User: The target is Head Tail Connector Protein, and a three-helix minibinder is the starting design.
Target sequence: MGKYLTLEDAKQHLLVEFNDDDNYIEELIKAVECSLANDINRPLSEVENEDGTLPDALLHALRIKLGKLYMAREGVSFAKNYELPFTFANLFIPYRKEE
Starting binder sequence: GKEKLEKIAVELLKALADFQRDLIREVRDVRKKKGKDDKAIEKVVDKVFDKHEKPIVKLFKQFADAAGLDVDDEAIGKAFAEFIAEVLKDLQ

In silico complex, binder last:
């Protein structure tokens, strides 16, 4: 579904052991990959490693973004409106395309 | 140069992801055992925060130094505390 963050990786990060949300998580993976591309102002394909994978830093960013959305959707009390620190976007400077 | 900055970014983002995963685990466990108990949730969030704070703040300082960003310890601590406060918003 998503190109870089697999469903298995996503579920390991979210600590989800059931399959009921698989389709929803796949939708969220696509959304966070799009969100990250917007954050770095370039397609993710332009920052791929030689083997077609995404740099590890950006995979971690996808996991963090996913965790925020998934917990907010569940209506669970601990992550619904979690926002990354305002300095989080600065961590993408090595990958960001200047406008 | 740029390779050093990327290396620190990887370590920092991994540490933030590990912190989030730990927070998900611990809050979910409290919810399962005690339901909606705001004090118990706050306690476990403080515990997870205390566990992860110093390593993450250190990595933020290393990243800022490598990026040439002039950010003091107070600003870094505030950024991390704001991260936690946003996570707790729905728990109250």
């Amino acid at each position: 579904m998503g190109k870089y963050l697999t469903l298995e990786d996503a579920k390991q990060h979210l600590l989800v052991e059931f399959n009921d949300d698989d389709n929803y998580i796949e939708e969220l993976i696509k959304a966070v990959e799009c969100s990250l591309a917007n954050d770095i102002n370039r397609p993710l394909s332009e920052v791929e490693n030689e083997d077609g994978t995404l740099p590890d830093a950006l995979l971690h960013a996808l996991r963090i973004k996913l965790g925020k959305l998934y917990m907010a959707r569940e209506g669970v009390s601990f992550a619904k409106n979690y926002e990354l620190p305002f300095t989080f976007a600065n961590l993408f400077i090595p990958y960001r395309k200047e406008e | 140069g740029k390779e050093k900055l990327e290396k620190i970014a990887v370590e920092l983002l991994k540490a933030l992801a590990d912190f989030q995963r730990d927070l998900i685990r611990e809050v979910r466990d409290v919810r399962k055992k005690k339901g909606k108990d705001d004090k118990a949730i706050e306690k476990v969030v403080d515990k997870v925060f205390d566990k992860h704070e110093k390593p993450i703040v250190k990595l933020f300082k290393q990243f800022a130094d490598a990026a040439g960003l002039d950010v003091d310890d107070e600003a870094i601590g505030k950024a991390f505390a704001e991260f936690i406060a946003e996570v707790l918003k729905d728990l109250q």
Every structure and every binding outcome discussed here is a computational prediction; no laboratory measurement stands behind any of them.
The first variant combines Ala9→Met, Gln20→Asn and Phe63→Ile in the binder. Ala9 only grazes target Ala57 and Leu91, Gln20 hydrogen-bonds to His13 and the backbone of Ile64 while lying against Ile64 and Gly67, and Phe63 on helix 2 sits against Asn90 and Leu91. Would this be considered an affinity-maturing change?

Expert: No, it is predicted to erode affinity badly, so the starting design remains the current lead. Met9 gains contact with target Leu91 and Pro94, but Asn20 keeps only His13, Ile63 hardly meets Leu91, and the binder shifts in its modelled pose. Asn is one carbon shorter than Gln, which probably costs the link to Ile64. The three replacements came together, so the blame can't be divided.

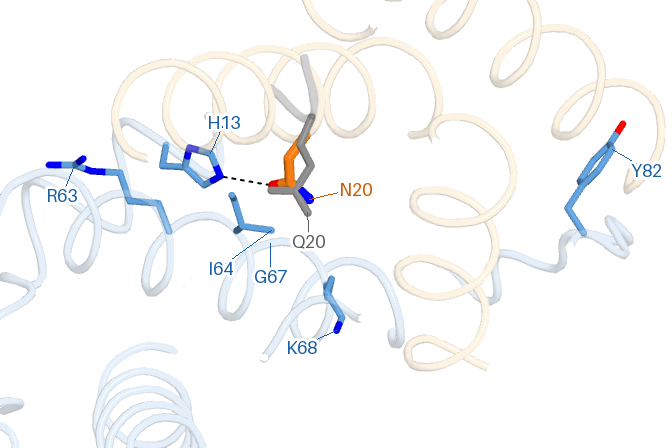
Gln20→Asn in close-up, with the old side chain gray, the new one orange and target residues including His13, Ile64 and Gly67 blue. Here and below, any dashes link polar atoms that lie close in one sampled model; the text goes by what most predictions agree on, which may be fewer bonds.

User: Next, from the same lead: Gln20→Tyr, Leu23→Asn and Arg31→Lys, all on helix 1. Gln20 has the contacts just described, Leu23 lightly touches target Phe78, and Arg31 has no steady partner. Any binding benefit?

Expert: None is predicted. It's a serious liability, and the lead stays. The model can't place this variant reliably, so there are no new contacts to interpret. A bulky aromatic at 20 and a polar side chain at 23 may both suit their surroundings poorly, but that is only an inference.

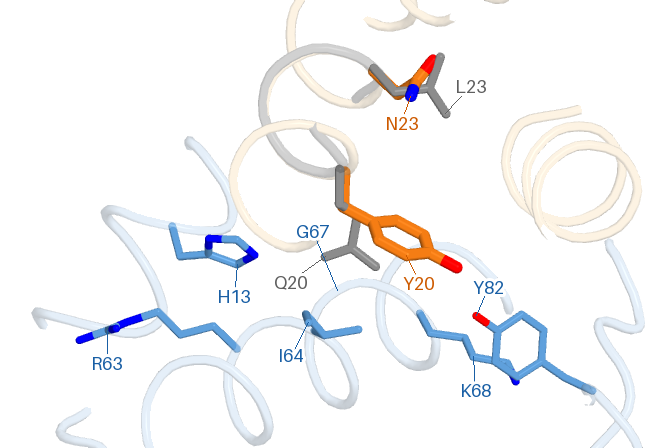
Gln20→Tyr and Leu23→Asn, shown with target residues including His13, Ile64 and Gly67.

User: Consider Arg21→Tyr with Asp90→Lys. Arg21 on helix 1 hydrogen-bonds to the backbone of target Gln12 and lies against His13 and Leu15; Asp90, near the end of helix 3, touches Ser77. If you tried this pair in the binder, what outcome for binding would you anticipate?

Expert: A predicted decline, so the lead is unchanged. Tyr21 still covers His13 and Leu15 but loses the hydrogen bond to Gln12, and Lys90 finds no steady partner. Ile24 picks up target Leu14, evidently without making up the difference. The lost hydrogen bond is a plausible cause, though Lys90 may contribute.

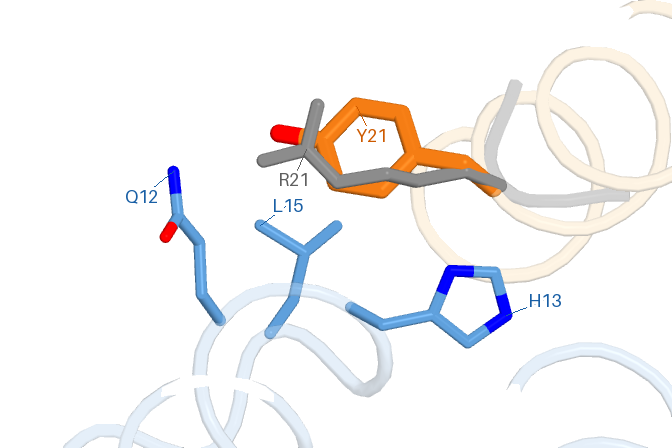
Arg21→Tyr beside target Gln12, His13 and Leu15.

User: Now Glu6→Val plus Phe63→Ile. Glu6, near the start of helix 1, hydrogen-bonds to target Tyr95 and rests on it; Phe63 contacts Asn90 and Leu91. How should this variant be ranked against the current lead?

Expert: Far below it, by prediction, and it is not carried forward. Val6 moves to target Pro94 and gives up Tyr95, while Ile63 meets Phe86 instead of its former neighbours. Val cannot make the side-chain hydrogen bond that Glu made, and Ile lacks the flat aromatic ring of Phe. Either loss could matter.

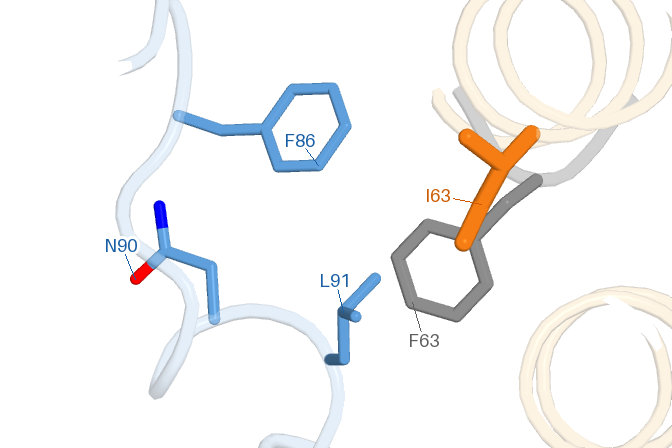
Phe63→Ile near target Phe86, Asn90 and Leu91.

User: What about Glu6→Lys, Arg21→Leu and Leu91→Phe? Glu6 and Arg21 are as before, and the binder's own Leu91, on helix 3, lightly touches target Phe78. Does the trio strengthen binding?

Expert: No, binding is predicted to get much weaker, and the lead holds. Lys6 reaches both Pro94 and Tyr95, Leu21 keeps His13 and Leu15 but not the Gln12 hydrogen bond, and Phe91 has the same faint contact as Leu. The pose also moves. A nonpolar side chain at 21 cannot replace that hydrogen bond, which may be part of the problem.

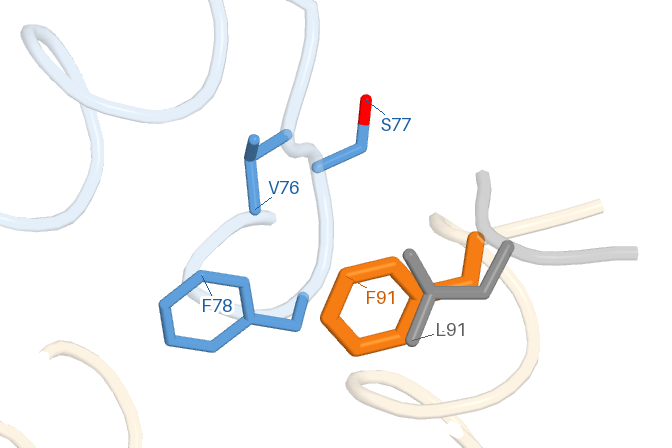
The binder's Leu91→Phe replacement near target Val76, Ser77 and Phe78.

User: Next, Leu13→Ile and Ala79→Asp. Leu13, on helix 1, nestles among target Ala57, Phe88, Leu91 and Phe92; Ala79, on helix 3, has no steady contact. Would this be considered affinity-maturing?

Expert: No, the prediction is that it erodes affinity, so it is dropped. Ile13 trades Phe88 for His60 and keeps the other three, Asp79 stays without a partner, and the pose shifts. Ile is as greasy as Leu but branches closer to the backbone, so shape may be the issue; the contacts alone don't settle it.

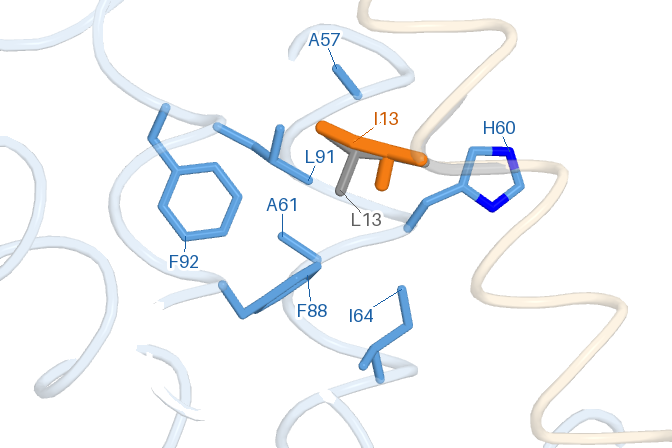
Leu13→Ile among target residues including Ala57, His60, Leu91 and Phe92.

User: Back to 21 and 90, this time as Arg21→Gln with Asp90→His. Arg21 holds the Gln12 backbone and covers His13 and Leu15, and Asp90 touches Ser77. Any binding benefit?

Expert: Yes, a predicted benefit, and this variant becomes the current lead. Gln21 hydrogen-bonds to the backbone of both Gln12 and His13 while still covering His13 and Leu15. His90 makes no steady contact. The extra hydrogen bond is a reasonable explanation, but the two replacements were not separated.

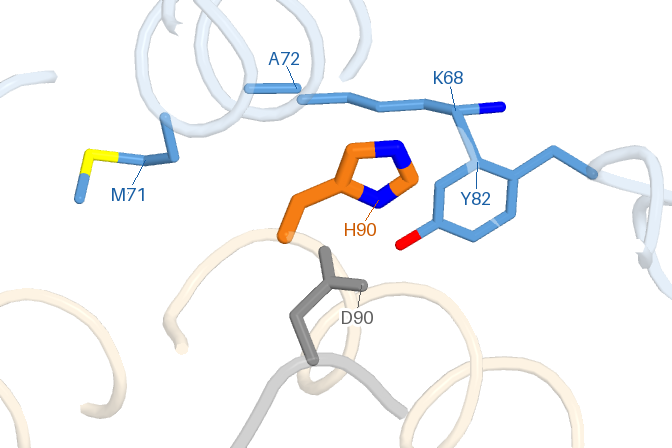
Asp90→His with the old binder laid onto the new pose, near target Lys68, Met71, Ala72 and Tyr82.

User: On that new lead, take Glu6→Thr and Leu13→Ile. Glu6 now contacts target Pro94 and Tyr95 without a hydrogen bond, and Leu13 sits against Ala57, Phe88 and Leu91. What outcome would you anticipate?

Expert: A large predicted decline; the lead stays. Thr6 hardly meets Pro94 or Tyr95, as might be expected of a shorter side chain. Ile13 touches Ala57, His60, Leu91 and Phe92, so counting neighbours doesn't explain a loss there. Elsewhere, the binder's Leu69 lets go of Phe86.

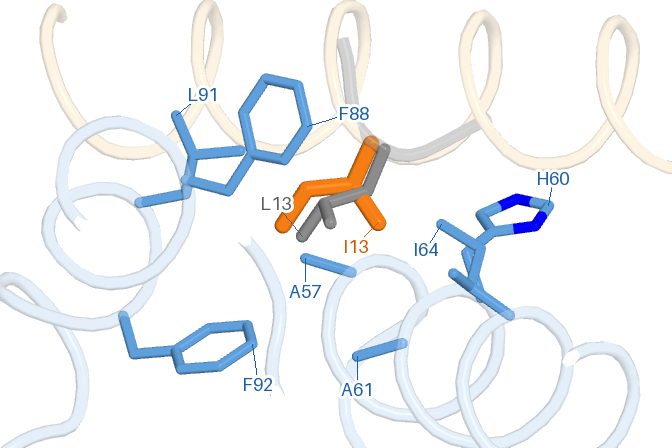
Leu13→Ile in the newer lead, with target residues including Ala57, His60, Phe88 and Leu91.

User: How should Gln20→Leu with Leu69→Lys be ranked against the current lead? Gln20 still bonds to His13 and the Ile64 backbone, and Leu69, in a loop, lies on target Phe86 and Asn90.

Expert: Far below it, according to the predictions, so nothing is carried forward. No dependable modelled pose emerges, leaving the new contacts unknown. Leu20 cannot form Gln's side-chain hydrogen bonds, and Lys69 puts a charge where a greasy side chain met Phe86; both are plausible costs.

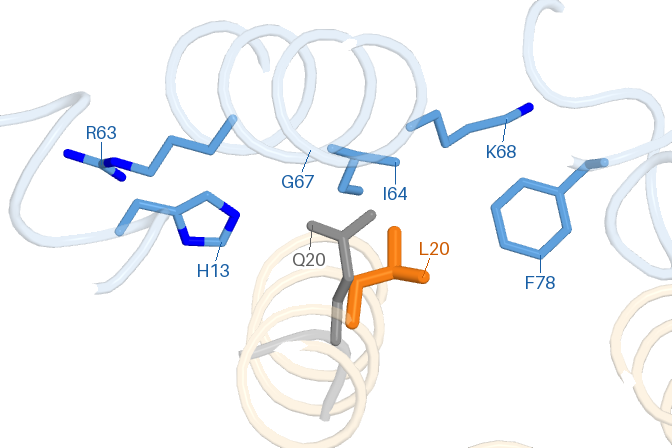
Gln20→Leu with target residues including His13, Ile64, Gly67 and Phe78.

User: Now Gln21→Thr, Phe83→Val and Glu86→Ser. Gln21 bonds to the backbone of Gln12 and His13, while on helix 3 Phe83 covers target Leu84 and Glu86 brushes Lys80 and Tyr82. Does this strengthen binding?

Expert: No, binding is predicted to weaken, and the lead remains. Thr21 bonds to His13, including its backbone, but loses Gln12. Val83 moves to Tyr82, and Ser86 has no steady contact. Thr is polar but shorter than Gln, which may explain the lost reach; the helix 3 replacements could also be involved.

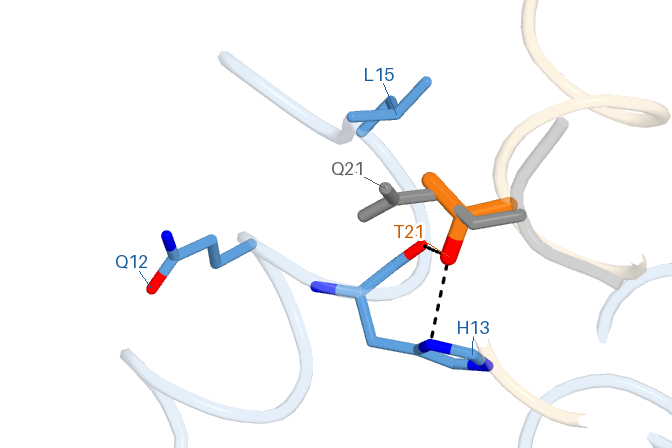
Gln21→Thr beside target Gln12, His13 and Leu15.

User: Consider Ala9→Ser and Ala79→Gln. Ala9 slightly touches Ala57 and Leu91, and Ala79 rests on target Pro85. Would this pair mature affinity?

Expert: No, predicted affinity stays flat, and the existing lead is kept. Ser9 gains a hydrogen bond to the backbone of target Leu91, and Gln79 covers Pro85 and Phe86. Leu13 and Ile24 also pick up contacts, with Phe92 and Leu14. Why these additions bring no net gain isn't clear from the contacts.

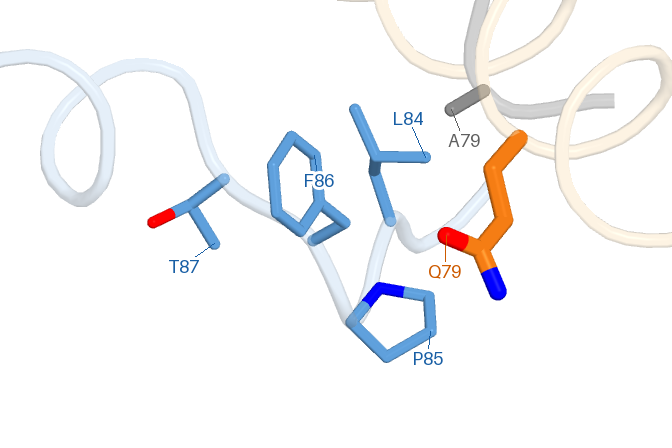
Ala79→Gln near target Leu84, Pro85, Phe86 and Thr87.

User: Any benefit from Lys14→Asp with Leu88→Trp? Lys14 on helix 1 lies against target His60; Leu88 on helix 3 touches nothing steadily.

Expert: None predicted. It's a liability, so the lead stands. Asp14 still meets His60, Trp88 has no steady contact, and Leu13 gains His60. The contacts don't account for the drop. Reversing the charge at 14 is one possible factor, and the large Trp is another.

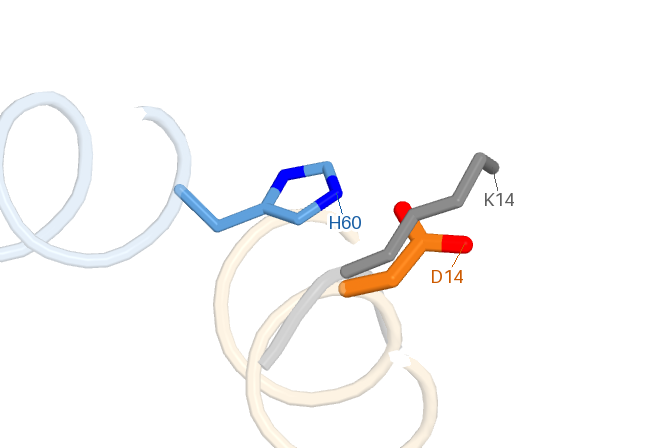
Lys14→Asp beside target His60.

User: Next, Glu6→Ile, Glu86→Met and Leu88→Tyr. Glu6 covers Pro94 and Tyr95, Glu86 brushes Lys80 and Tyr82, and Leu88 has no steady partner. What would you anticipate?

Expert: A predicted decline, with the lead unchanged. Ile6 keeps Pro94 but drops Tyr95. Met86 settles more firmly on Asn81 and Tyr82, Tyr88 remains without a contact, and Leu13 gains Phe92. Losing Tyr95 may outweigh those gains, though the replacements can't be judged separately.

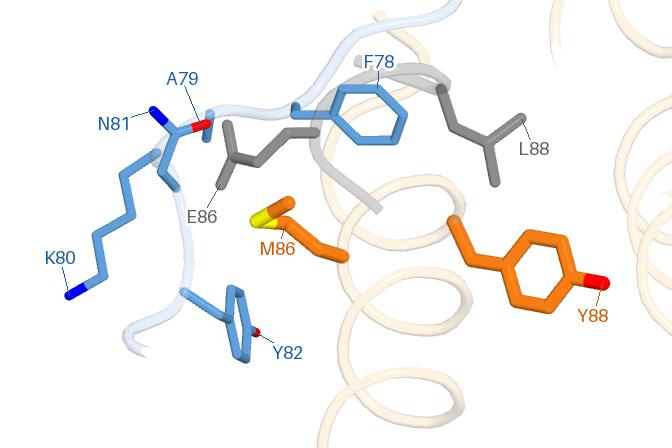
Glu86→Met and Leu88→Tyr with the old binder laid onto the new pose, near target residues including Lys80, Asn81 and Tyr82.

User: Now three on helix 1: Glu6→Lys, Ala9→Leu and Val10→Glu. Glu6 contacts Pro94 and Tyr95, Ala9 slightly touches Ala57 and Leu91, and Val10 sits on Ala57. How does this variant rank?

Expert: Above the reference, by prediction, so it becomes the current lead. Lys6 keeps Pro94 and Tyr95, and Leu9 now covers target Leu91, Pro94 and Tyr95. Glu10 touches Ala57 but also sits near Asp56, a like charge that should not help. The larger greasy surface at 9 is the likeliest source of the gain, though the trio was never split.

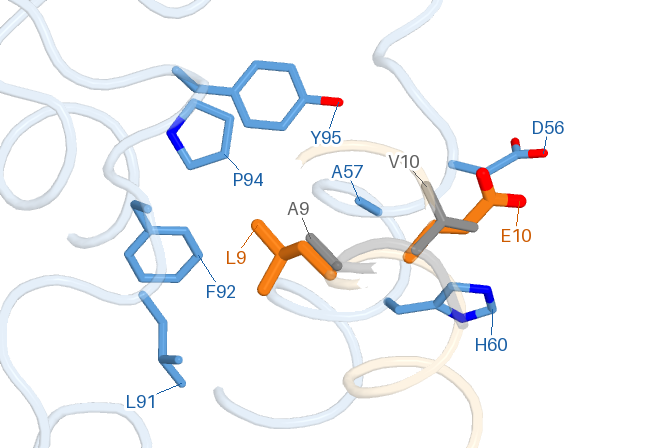
Ala9→Leu and Val10→Glu with target residues including Asp56, Ala57, Leu91, Pro94 and Tyr95.

User: From there, Glu10→Tyr, Lys14→Ala and Ala79→Leu. Glu10 meets Asp56 and Ala57, Lys14 lies on His60, and Ala79 lightly touches Pro85. Does this strengthen binding?

Expert: No, the prediction is weaker binding, and the lead is retained. Tyr10 covers Asp56, Ala57 and His60, and Ala14 still touches His60, but Leu79 has no steady contact. Gln21 loses its packing against His13, and Phe60 loses Phe86. Those distant losses may matter more than removing the like charge at 10, but the cause remains uncertain.

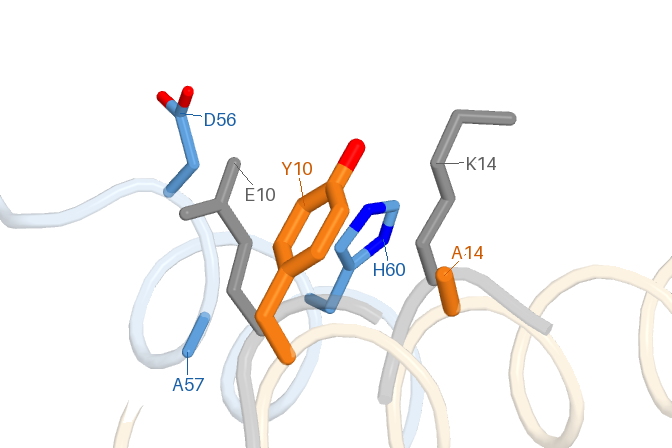
Glu10→Tyr and Lys14→Ala around target Asp56, Ala57 and His60.

User: Would Leu13→Val with Arg28→Gln be affinity-maturing? Leu13 now lies against Ala57 and Ile64, and Arg28 hydrogen-bonds to the backbone of target Leu14 and Leu15.

Expert: No, it is predicted to erode affinity, so the lead stays. Val13 touches Ala57, His60 and Phe92, but Gln28 only skims Leu14 and Leu15, with no hydrogen bond. The pose shifts and Phe63 loses Pro94. Gln is shorter than Arg and uncharged, so lost reach at 28 is a plausible contributor.

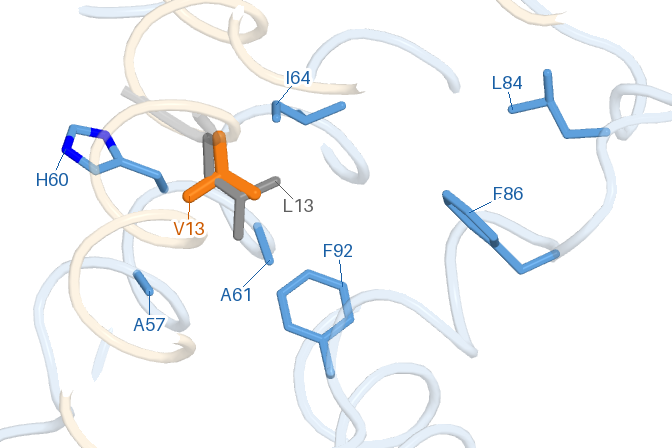
Leu13→Val with target residues including Ala57, His60, Ile64 and Phe92.

User: And Gln20→Ala, Phe60→Gln and Leu91→Met? Gln20 bonds to His13 and the Ile64 backbone, Phe60 on helix 2 covers target Phe86, and the binder's Leu91 has no steady contact. Any benefit?

Expert: None. It's predicted to be a severe liability, and the lead is not replaced. Ala20 just grazes His13, Gln60 loses Phe86, and Met91 gains Lys65. The pose moves, with Val27 reaching Met71. Ala removes Gln's hydrogen-bonding group and Gln60 removes an aromatic ring, so either could be costly.

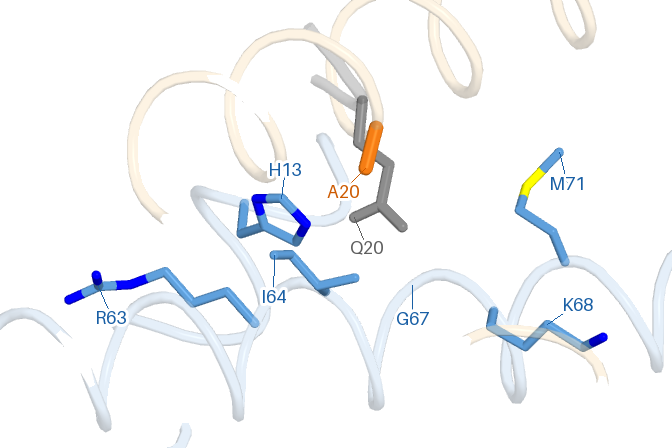
Gln20→Ala with target residues including His13, Ile64, Gly67 and Met71.

User: Which design ends up best overall, and what does this target want from a binder?

Expert: The best is the lead carrying Glu6→Lys, Ala9→Leu, Val10→Glu, Arg21→Gln and Asp90→His relative to the start. It is predicted to bind better than the starting design, and its modelled interface is confident.
Final binder sequence: GKEKLKKILEELLKALADFQQDLIREVRDVRKKKGKDDKAIEKVVDKVFDKHEKPIVKLFKQFADAAGLDVDDEAIGKAFAEFIAEVLKHLQ

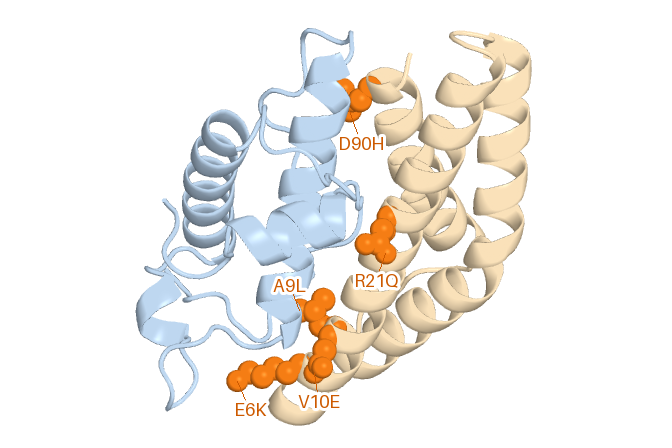
The whole final complex, with the target pale blue, the binder pale orange and the side chains changed from the start as orange spheres.

The predictions favor a binder whose helix 1 carries most of the interface. At 20, they favor keeping Gln, which links His13 to the Ile64 backbone; Asn, Tyr, Leu and Ala all appeared in much weaker variants, though always with other changes. At 21, a polar side chain long enough to reach the Gln12 backbone looks best, with Gln ahead of Arg in a paired change. Arg28 also seems worth keeping for its hydrogen bonds to the backbone of Leu14 and Leu15.

The target's greasy patch around Leu91, Pro94 and Tyr95 appears to welcome Leu at 9. Lys at 6 is compatible with the best design, but also appeared in a much weaker one, so its own effect is unresolved. Leu is the safer choice at 13, since Ile and Val came with losses despite keeping many contacts. Aromatic Phe at 60 and 63 suits Phe86, Leu91 and Pro94.

What to avoid, then, is shortening or greasing position 20, giving up the backbone hydrogen bonds at 21 and 28, and trimming the Phe side chains on helix 2. Glu10 is no model to copy for its charge, as it sits near Asp56, yet the one attempt to replace it, alongside two other changes, was predicted to be worse. More contacts alone do not guarantee a better prediction.